The target is a 16S rRNA aminocarboxypropyltransferase from Archaea.

Target sequence: MKKQIDKDYHLHIFHAKQCDPKKCTGKKMARFELARIFDKVQKIPRGSILLDPMAKQALSPADKHEQNITVLDCSWETVEEVFPHLMRLHLQHRALPYLVATNPVNFGRPFKLTSVEAFAAALYILGNKKQAEKILSKFNWGHVFLDMNKEPLEDYSKAKDSNEIIKIQSEYM

Starting binder sequence: QYTREQVLRMRRRTLKAAFMVFESEVRRALESGDDVDRKIRKAFEKYIEDLRDAARYFGRMLERLQ

Structure prediction before any mutation:
Amino acid sequence: MKKQIDKDYHLHIFHAKQCDPKKCTGKKMARFELARIFDKVQKIPRGSILLDPMAKQALSPADKHEQNITVLDCSWETVEEVFPHLMRLHLQHRALPYLVATNPVNFGRPFKLTSVEAFAAALYILGNKKQAEKILSKFNWGHVFLDMNKEPLEDYSKAKDSNEIIKIQSEYM
Amino acid sequence: QYTREQVLRMRRRTLKAAFMVFESEVRRALESGDDVDRKIRKAFEKYIEDLRDAARYFGRMLERLQ
């Protein structure tokens, strides 16, 4: 039986103080020690992957060597306020490709993933399917996300780079 | 900007997701053995709501393309 050789990715959540407790997957992840949550931008690791829906570059397996993945769990207004500080951290901005949300808040919406769905998608694309399953296991709807998106996630995980990700998503959009 | 074909494909996947959640909730209700009838009825009501929401959402997208 083959032992696991690679360590888990380090997951970081920048969380503004505006959180509906019923909606916040990030706080639940932190309670189970699956991610670090904080409200200060300077705690984001320099050079981390930042899951940014406005990014021009899609996340791809070419990014697999960066061990830190960060999401912003805050309002648009907060993102604008902290943007200058974010730029100083030299973050690797990446957009997730087309996927369907299965969380109860944005169910069925393309691209409208919660924090745990965003992390799980990123982990799957970067090749750590086991960690993606682990973080989703704390949510009773979480297995549906991977089942529903299995085909595109498998295809994305085999892509060479961002350009190939964009080409693949056109087959599902 | 999406094409009509893209919107229809996205809608199809959303409808599939709605059914998968419904199936999962029914399976959990049966496994629980507790208050099963009510849980299944609520799962079905949610499924119908999800279908109606998808119809409105993608219908507006299709209208904007014309």

All structures and effects on binding described here are computed predictions, not measurements.

## Variant 1: Met10→Glu and Lys16→Phe

The starting binder served as the working design, the reference for each variant until a better one replaced it. In its first helix, Met10 lay against the target's Tyr98, Pro110 and Met173, and Lys16 against the target's Met148.

Together, the mutations made the modelled interaction much weaker. The binder could not be placed reliably, perhaps because glutamate put a charge into a largely nonpolar patch.

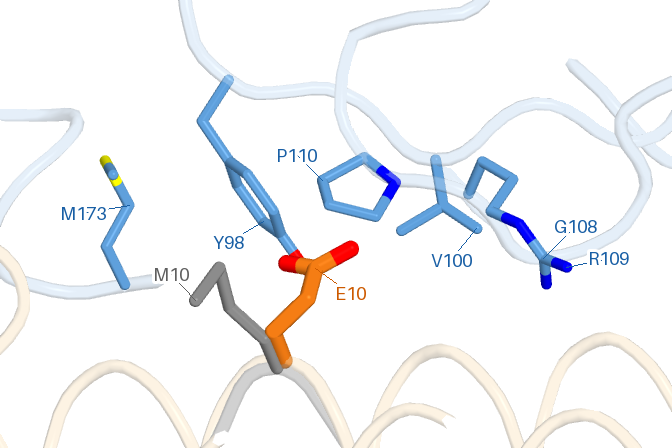
Met10→Glu overlaid on the earlier pose near target Tyr98, Pro110 and Met173, with the old side chain gray, the new one orange and target residues blue. Dashes in these pictures mark polar contacts in a single prediction; the discussion ignores those that don't recur across predictions.

## Variant 2: Arg13→Met and Phe58→Gly

Arg13 touched the target's Tyr98 and Met148 and hydrogen-bonded to the Met148 backbone. Phe58, in the binder's second helix, only grazed target Gly108 and Pro110.

The modelled interaction weakened, and the binding position became uncertain. Methionine cannot supply arginine's hydrogen bond, and glycine tends to destabilize helices, so either could have contributed.

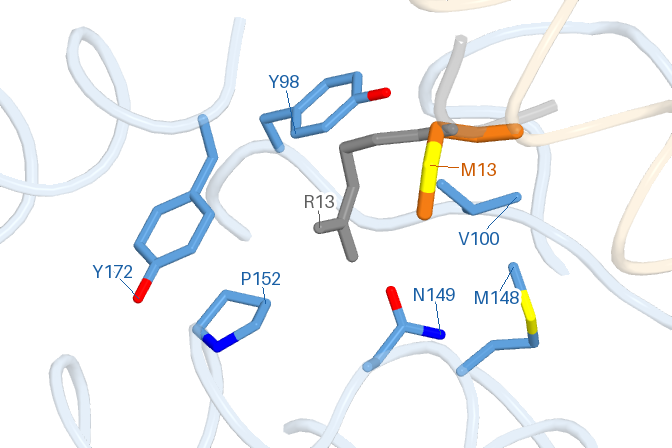
Arg13→Met near target Tyr98, Met148 and Tyr172.

## Variant 3: Tyr2→Phe and Arg9→Lys

Tyr2, in the binder's opening loop, rested on Met173, the target's last residue. Arg9 also touched Met173 and hydrogen-bonded to its backbone.

This pair strengthened the modelled interaction and entered the working design. Phe2 now reached target Phe111 as well as Met173, while Lys9 lay along Tyr172 and Met173 without the old hydrogen bond. Broader nonpolar contact may explain the gain, though neither mutation was tested alone.

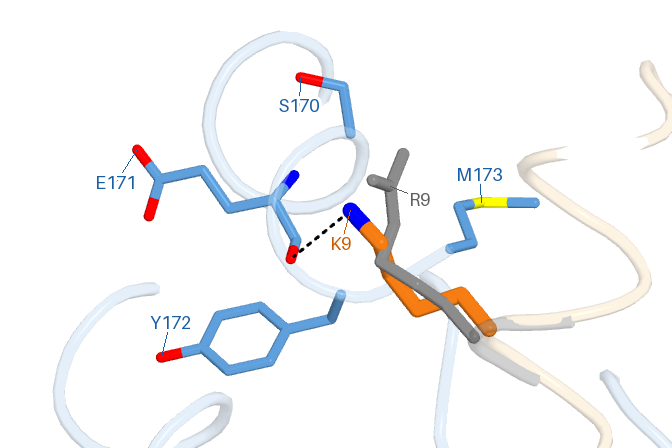
Arg9→Lys beside target Ser170, Glu171, Tyr172 and Met173.

## Variant 4: Phe2→Trp and Lys9→Arg

Phe2 sat against the target's Phe111 and Met173, and Lys9 against its Tyr172 and Met173.

A much weaker modelled interaction followed, with no dependable placement. Arginine had been accommodated at position 9 in the starting binder, which casts more suspicion on the bulky tryptophan.

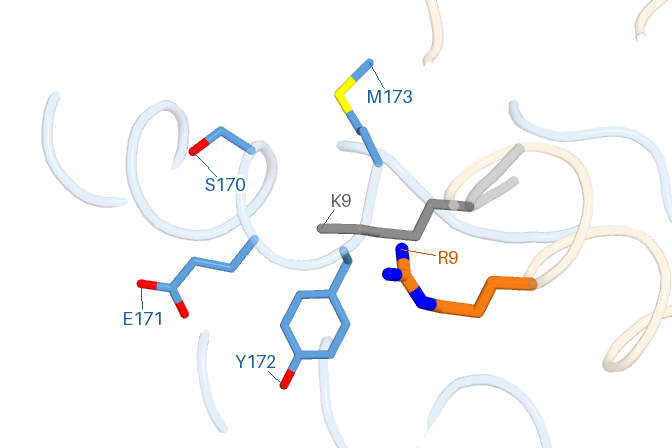
Lys9→Arg near target residues Ser170 to Met173.

## Variant 5: Ala18→Ile and Met20→Gln

In the binder's first helix, Ala18 faced the target's Phe107, and Met20 contacted its Asp147 and Met148.

The modelled interaction was far weaker, and the arrangement of the complex was unclear. Branched isoleucine may have crowded a space suited to alanine, or polar glutamine may have been a poorer partner for target Met148.

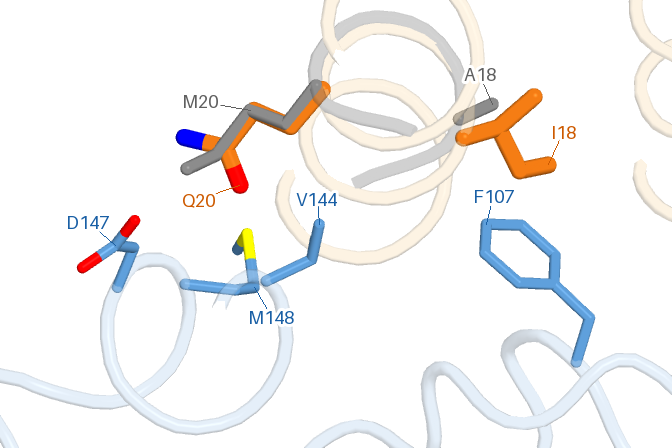
Met20→Gln and Ala18→Ile overlaid on the earlier pose near target Phe107, Asp147 and Met148.

## Variant 6: Arg13→Tyr and Thr14→Val

Arg13 ran alongside target Tyr98, Met148 and Tyr172, hydrogen-bonding to the Met148 backbone. Thr14 touched target Gly108 and hydrogen-bonded to its backbone.

These mutations greatly weakened the modelled interaction and left the binding position unresolved. Valine resembles threonine in shape but lacks its hydroxyl, and a rigid tyrosine ring cannot follow arginine's path, so both backbone bonds were probably at risk.

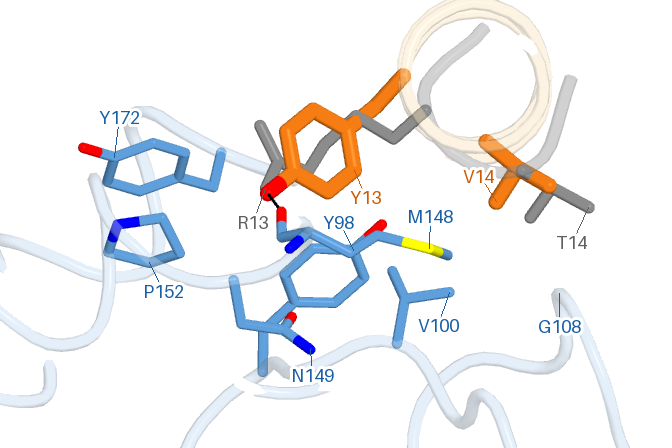
Arg13→Tyr and Thr14→Val among target Tyr98, Gly108, Met148 and Tyr172.

## Variant 7: Ala17→Leu and Ala18→Ile

Both binder alanines touched the target's Phe107, and Ala17 also met its Met148.

With both enlarged, the modelled interaction became much weaker, and no trustworthy complex emerged. Ile18 had also been present in variant 5, hinting that this position had little spare room.

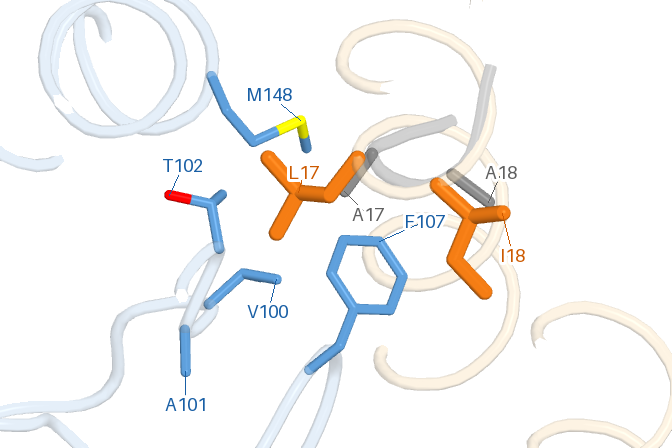
Ala17→Leu and Ala18→Ile overlaid on the earlier pose near target Val100, Phe107 and Met148.

## Variant 8: Ala17→Leu and Asp50→Arg

Ala17 contacted the target's Phe107 and Met148, while Asp50 met Phe107 from the binder's second helix.

The modelled interaction became much stronger, and this variant took over as the working design. Leu17 reached target Val100 and Met148, and Arg50 lay against Phe107. Elsewhere, binder Val21 gained contact with target Met148, and Phe58 settled on Pro110. The binder's Arg13 and Ser24 lost their hydrogen bonds to target Met148 and His143, respectively, and Met20 left Asp147.

Leucine plausibly filled a hydrophobic space that alanine left open, and an aromatic face generally suits arginine better than aspartate. Their shares of the gain could not be separated, but Leu17 was evidently compatible with the site, pointing further to Ile18 as the trouble in variant 7.

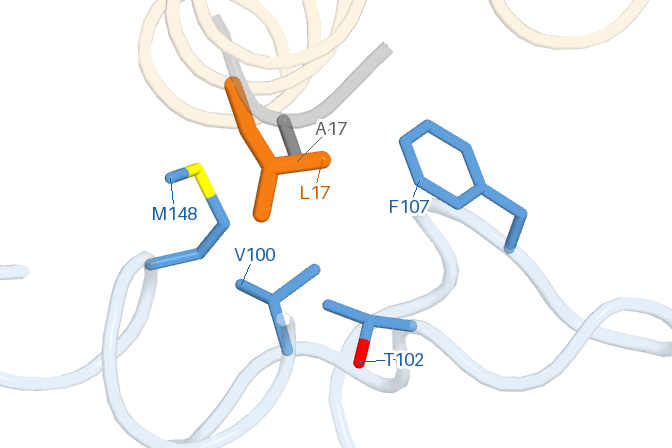
Ala17→Leu among target Val100, Thr102, Phe107 and Met148.

## Variant 9: Leu15→Glu and Phe58→Tyr

Leu15 had no consistent contact with the target, whereas Phe58 rested on its Pro110.

The variant's modelled interaction was far weaker. Yet Tyr58 kept the Pro110 contact and added a hydrogen bond to the target's Gly108 backbone, and binder Tyr57 also reached Pro110. Glu15 made no lasting target contact. These contacts did not explain the loss, though replacing Leu15 might have disturbed the binder's own fold.

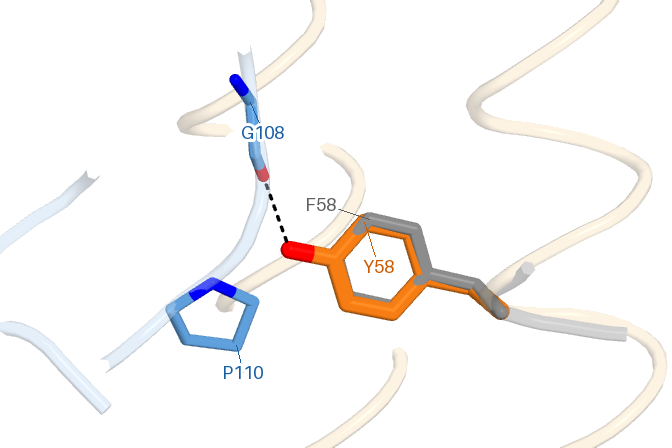
Phe58→Tyr beside target Gly108 and Pro110.

## Variant 10: Phe2→Arg and Arg60→Lys

Phe2 leaned on the target's Phe111 and Met173. Arg60, in the second helix, had no regular partner on the target.

Here the modelled interaction weakened sharply, and the binder's position was in doubt. Since the mutation at position 60 was conservative, placing a charge against those nonpolar target residues was the likelier cause.

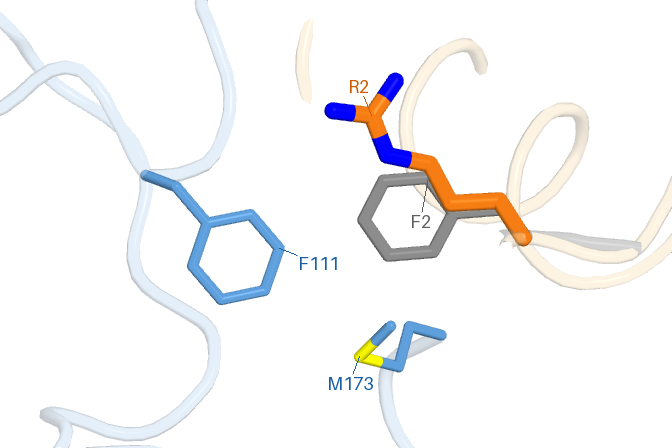
Phe2→Arg overlaid on the earlier pose beside target Phe111 and Met173.

## Variant 11: Leu17→Tyr and Phe58→Trp

Leu17 nestled against the target's Val100 and Met148, and Phe58 against its Pro110.

The larger side chains gave a much weaker modelled interaction. Both kept the same partners, and binder Tyr57 gained contact with Pro110, so no lost contact accounted for the result. The bigger rings may simply have fitted less well.

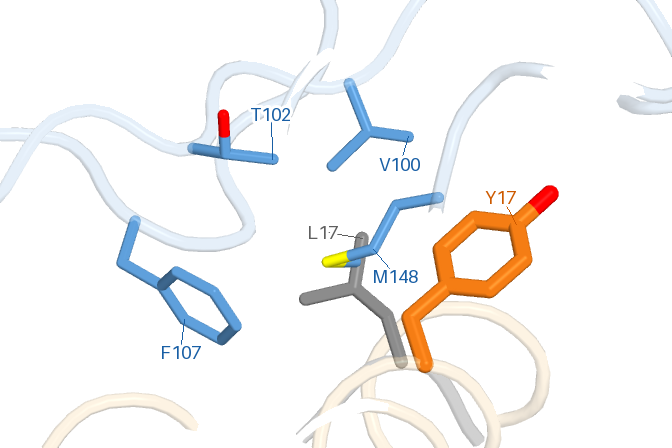
Leu17→Tyr near target Val100, Phe107 and Met148.

## Variant 12: Thr14→Val and Val21→Leu

Thr14 hydrogen-bonded to the backbone of target Gly108, while Val21 touched the target's Phe107 and Met148.

The modelled interaction lost much of its strength. Val14 still touched Gly108, but the hydrogen bond was gone. Leu21 added target Val144 to its contacts, and binder Tyr57 reached Pro110. As in variant 6, the missing hydroxyl was a plausible cause, although crowding by Leu21 could not be excluded.

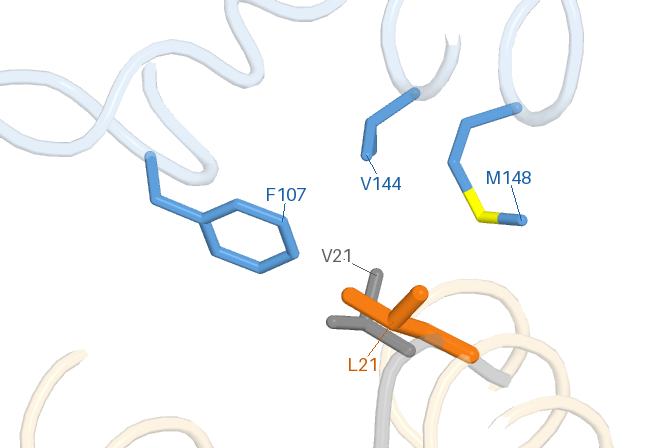
Val21→Leu beside target Phe107, Val144 and Met148.

## Variant 13: Arg13→Trp and Leu17→Tyr

Arg13 now lay along the target's Tyr98, Pro152 and Tyr172. One helical turn away, Leu17 met target Val100 and Met148.

This combination left the modelled interaction far weaker and the placement unreliable. Large, rigid rings on neighboring turns may have kept the helix from seating against the target.

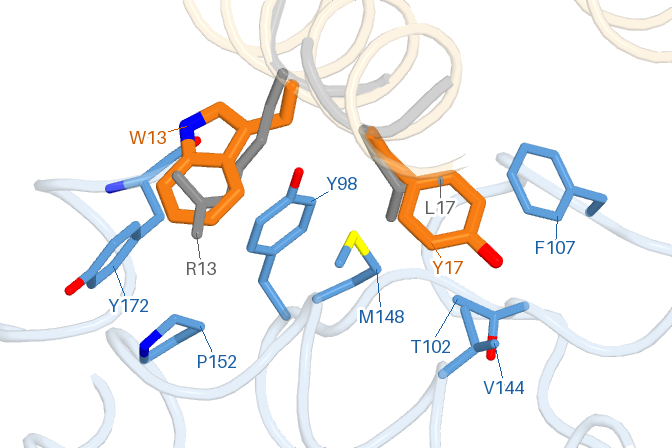
Arg13→Trp and Leu17→Tyr overlaid on the earlier pose near target Tyr98, Met148, Pro152 and Tyr172.

## Variant 14: Lys9→Tyr and Ala18→Ile

In the working design, Lys9 by now hydrogen-bonded to the backbone of target Ser170 and Glu171 while lying against Tyr172 and Met173. Ala18 just brushed target Phe107.

The result was a much weaker modelled interaction, without a well-defined complex. Tyrosine lacks the amine that let lysine engage the target's backbone, and Ile18 was already suspect, so either could have been responsible.

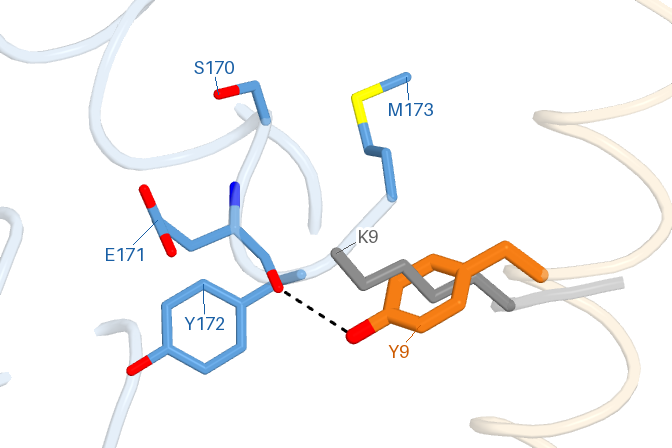
Lys9→Tyr near target residues Ser170 to Met173.

## Variant 15: Lys9→Gln and Tyr57→Phe

Lys9 bonded to the backbone of the target's Ser170 and Glu171. Tyr57, in the second helix, lay against target Arg109.

The modelled interaction again weakened greatly, and the binder had no convincing position. Glutamine can donate hydrogen bonds, but it is shorter than lysine and uncharged, which may suit the end of the target's last helix less well. Losing the Tyr57 hydroxyl could also have mattered.

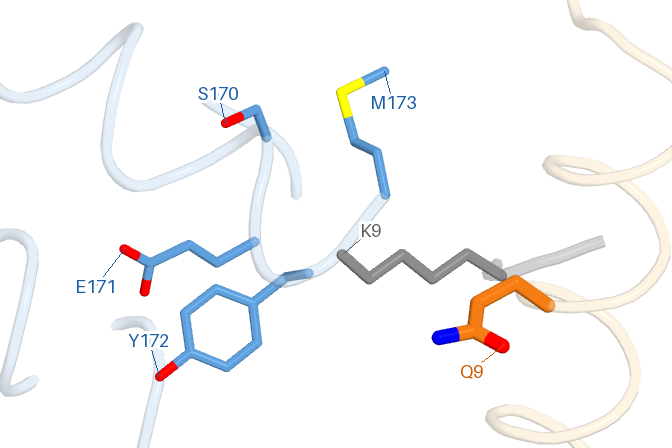
Lys9→Gln beside target Ser170, Glu171, Tyr172 and Met173.

## Variant 16: Lys9→Gly and Arg50→Lys

Lys9 engaged the target from Ser170 to Met173, and Arg50 rested on its Phe107.

These mutations made the modelled interaction far weaker. Gly9 lost the hydrogen bonds and scarcely reached Tyr172 and Met173. Lys50 stayed on Phe107, but binder Val21 lost target Met148. Removing the side chain at position 9 was the most visible cost, although lysine also lacks arginine's flat end for stacking on a ring.

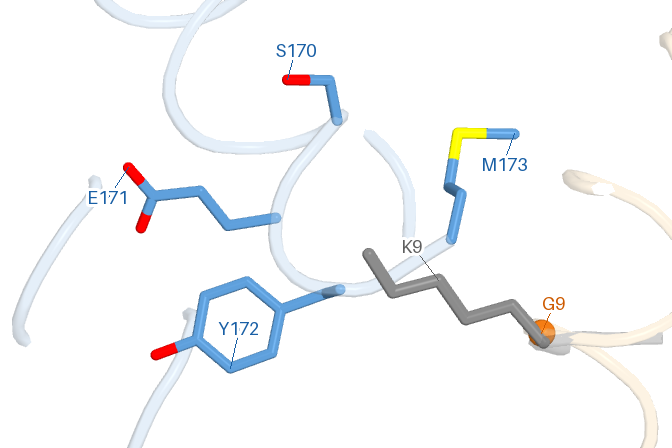
Lys9→Gly near target residues Ser170 to Met173.

## Variant 17: Phe2→Met and Leu17→Phe

Phe2 contacted the target's Phe111 and Met173, and Leu17 its Val100 and Met148.

Although both positions stayed hydrophobic, the modelled interaction was much weaker and the pose uncertain. As in the variants with Tyr17, a ring may have been the wrong shape for this space, and Met2 also gave up an aromatic pairing with target Phe111.

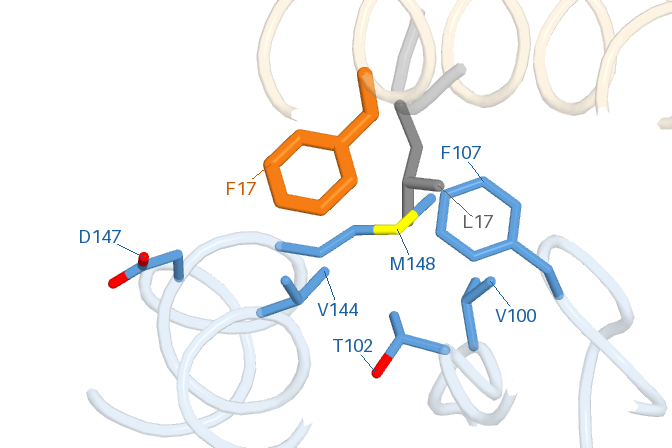
Leu17→Phe among target Val100, Phe107, Val144 and Met148.

## Variant 18: Leu17→Met and Asp53→Glu

Leu17 touched target Val100 and Met148, while Asp53, in the second helix, formed a salt bridge with target Arg109.

The modelled interaction stayed about the same, and the working design was retained. Met17 kept both partners, whereas Glu53 made only glancing contact with Arg109. Flexible methionine seemed an adequate substitute for leucine and the salt bridge dispensable, unless opposing effects cancelled.

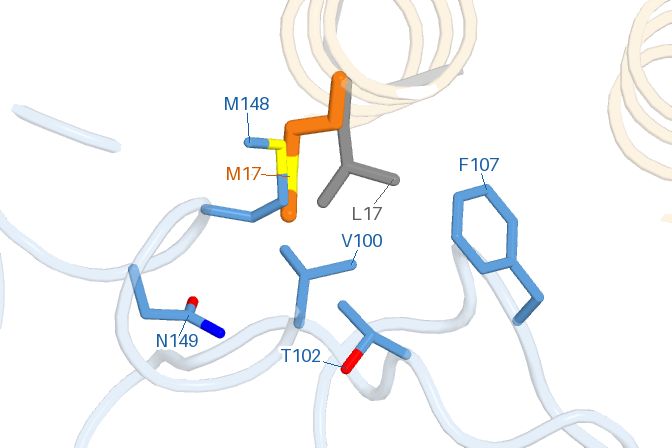
Leu17→Met near target Val100, Phe107 and Met148.

## What the predictions favor

The best design was variant 8, carrying Tyr2→Phe, Arg9→Lys, Ala17→Leu and Asp50→Arg. Its modelled interaction was much stronger than the starting binder's, and its interface was predicted with confidence.

Final binder sequence: QFTREQVLKMRRRTLKLAFMVFESEVRRALESGDDVDRKIRKAFEKYIERLRDAARYFGRMLERLQ

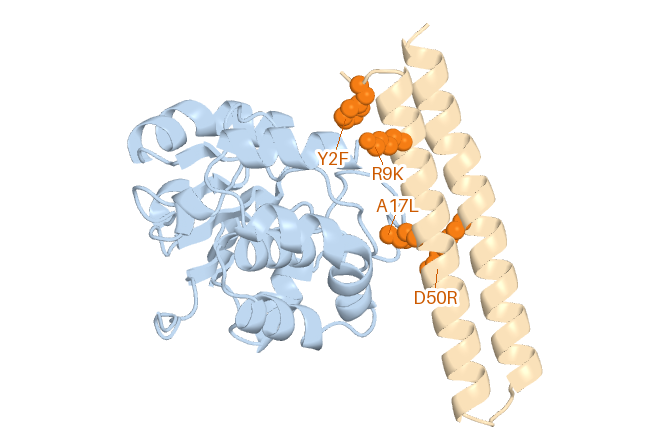
The whole final complex, with the target pale blue, the binder pale orange and side chains that differ from the start shown as orange spheres.

Because mutations came in pairs, the preferences at single positions remain inferences. The predictions favored a first helix presenting nonpolar, non-aromatic side chains: Met10 against target Tyr98, Pro110 and Met173, leucine or methionine at 17 against Val100 and Met148, and Met20 and Val21 around Met148. The binder's Phe2 covered target Phe111 and Met173, and its Arg13 lay along Tyr98, Pro152 and Tyr172.

The favored polar contacts were with the target's backbone, from Lys9 to Ser170 and Glu171 and from the Thr14 hydroxyl to Gly108. The second helix covered a target loop, with Arg50 on Phe107, Tyr57 on Arg109 and Phe58 on Pro110. The salt bridge from binder Asp53 to target Arg109 appeared less critical.

The predictions argued against charges at binder positions 2 and 10, aromatic rings at 13 and 17, tryptophan at 2 and 58, isoleucine at 18, and replacing Lys9 or Thr14. Overall, they favored closely fitting hydrophobic side chains with well-placed backbone hydrogen bonds, and extra contacts alone did not ensure a stronger modelled interaction.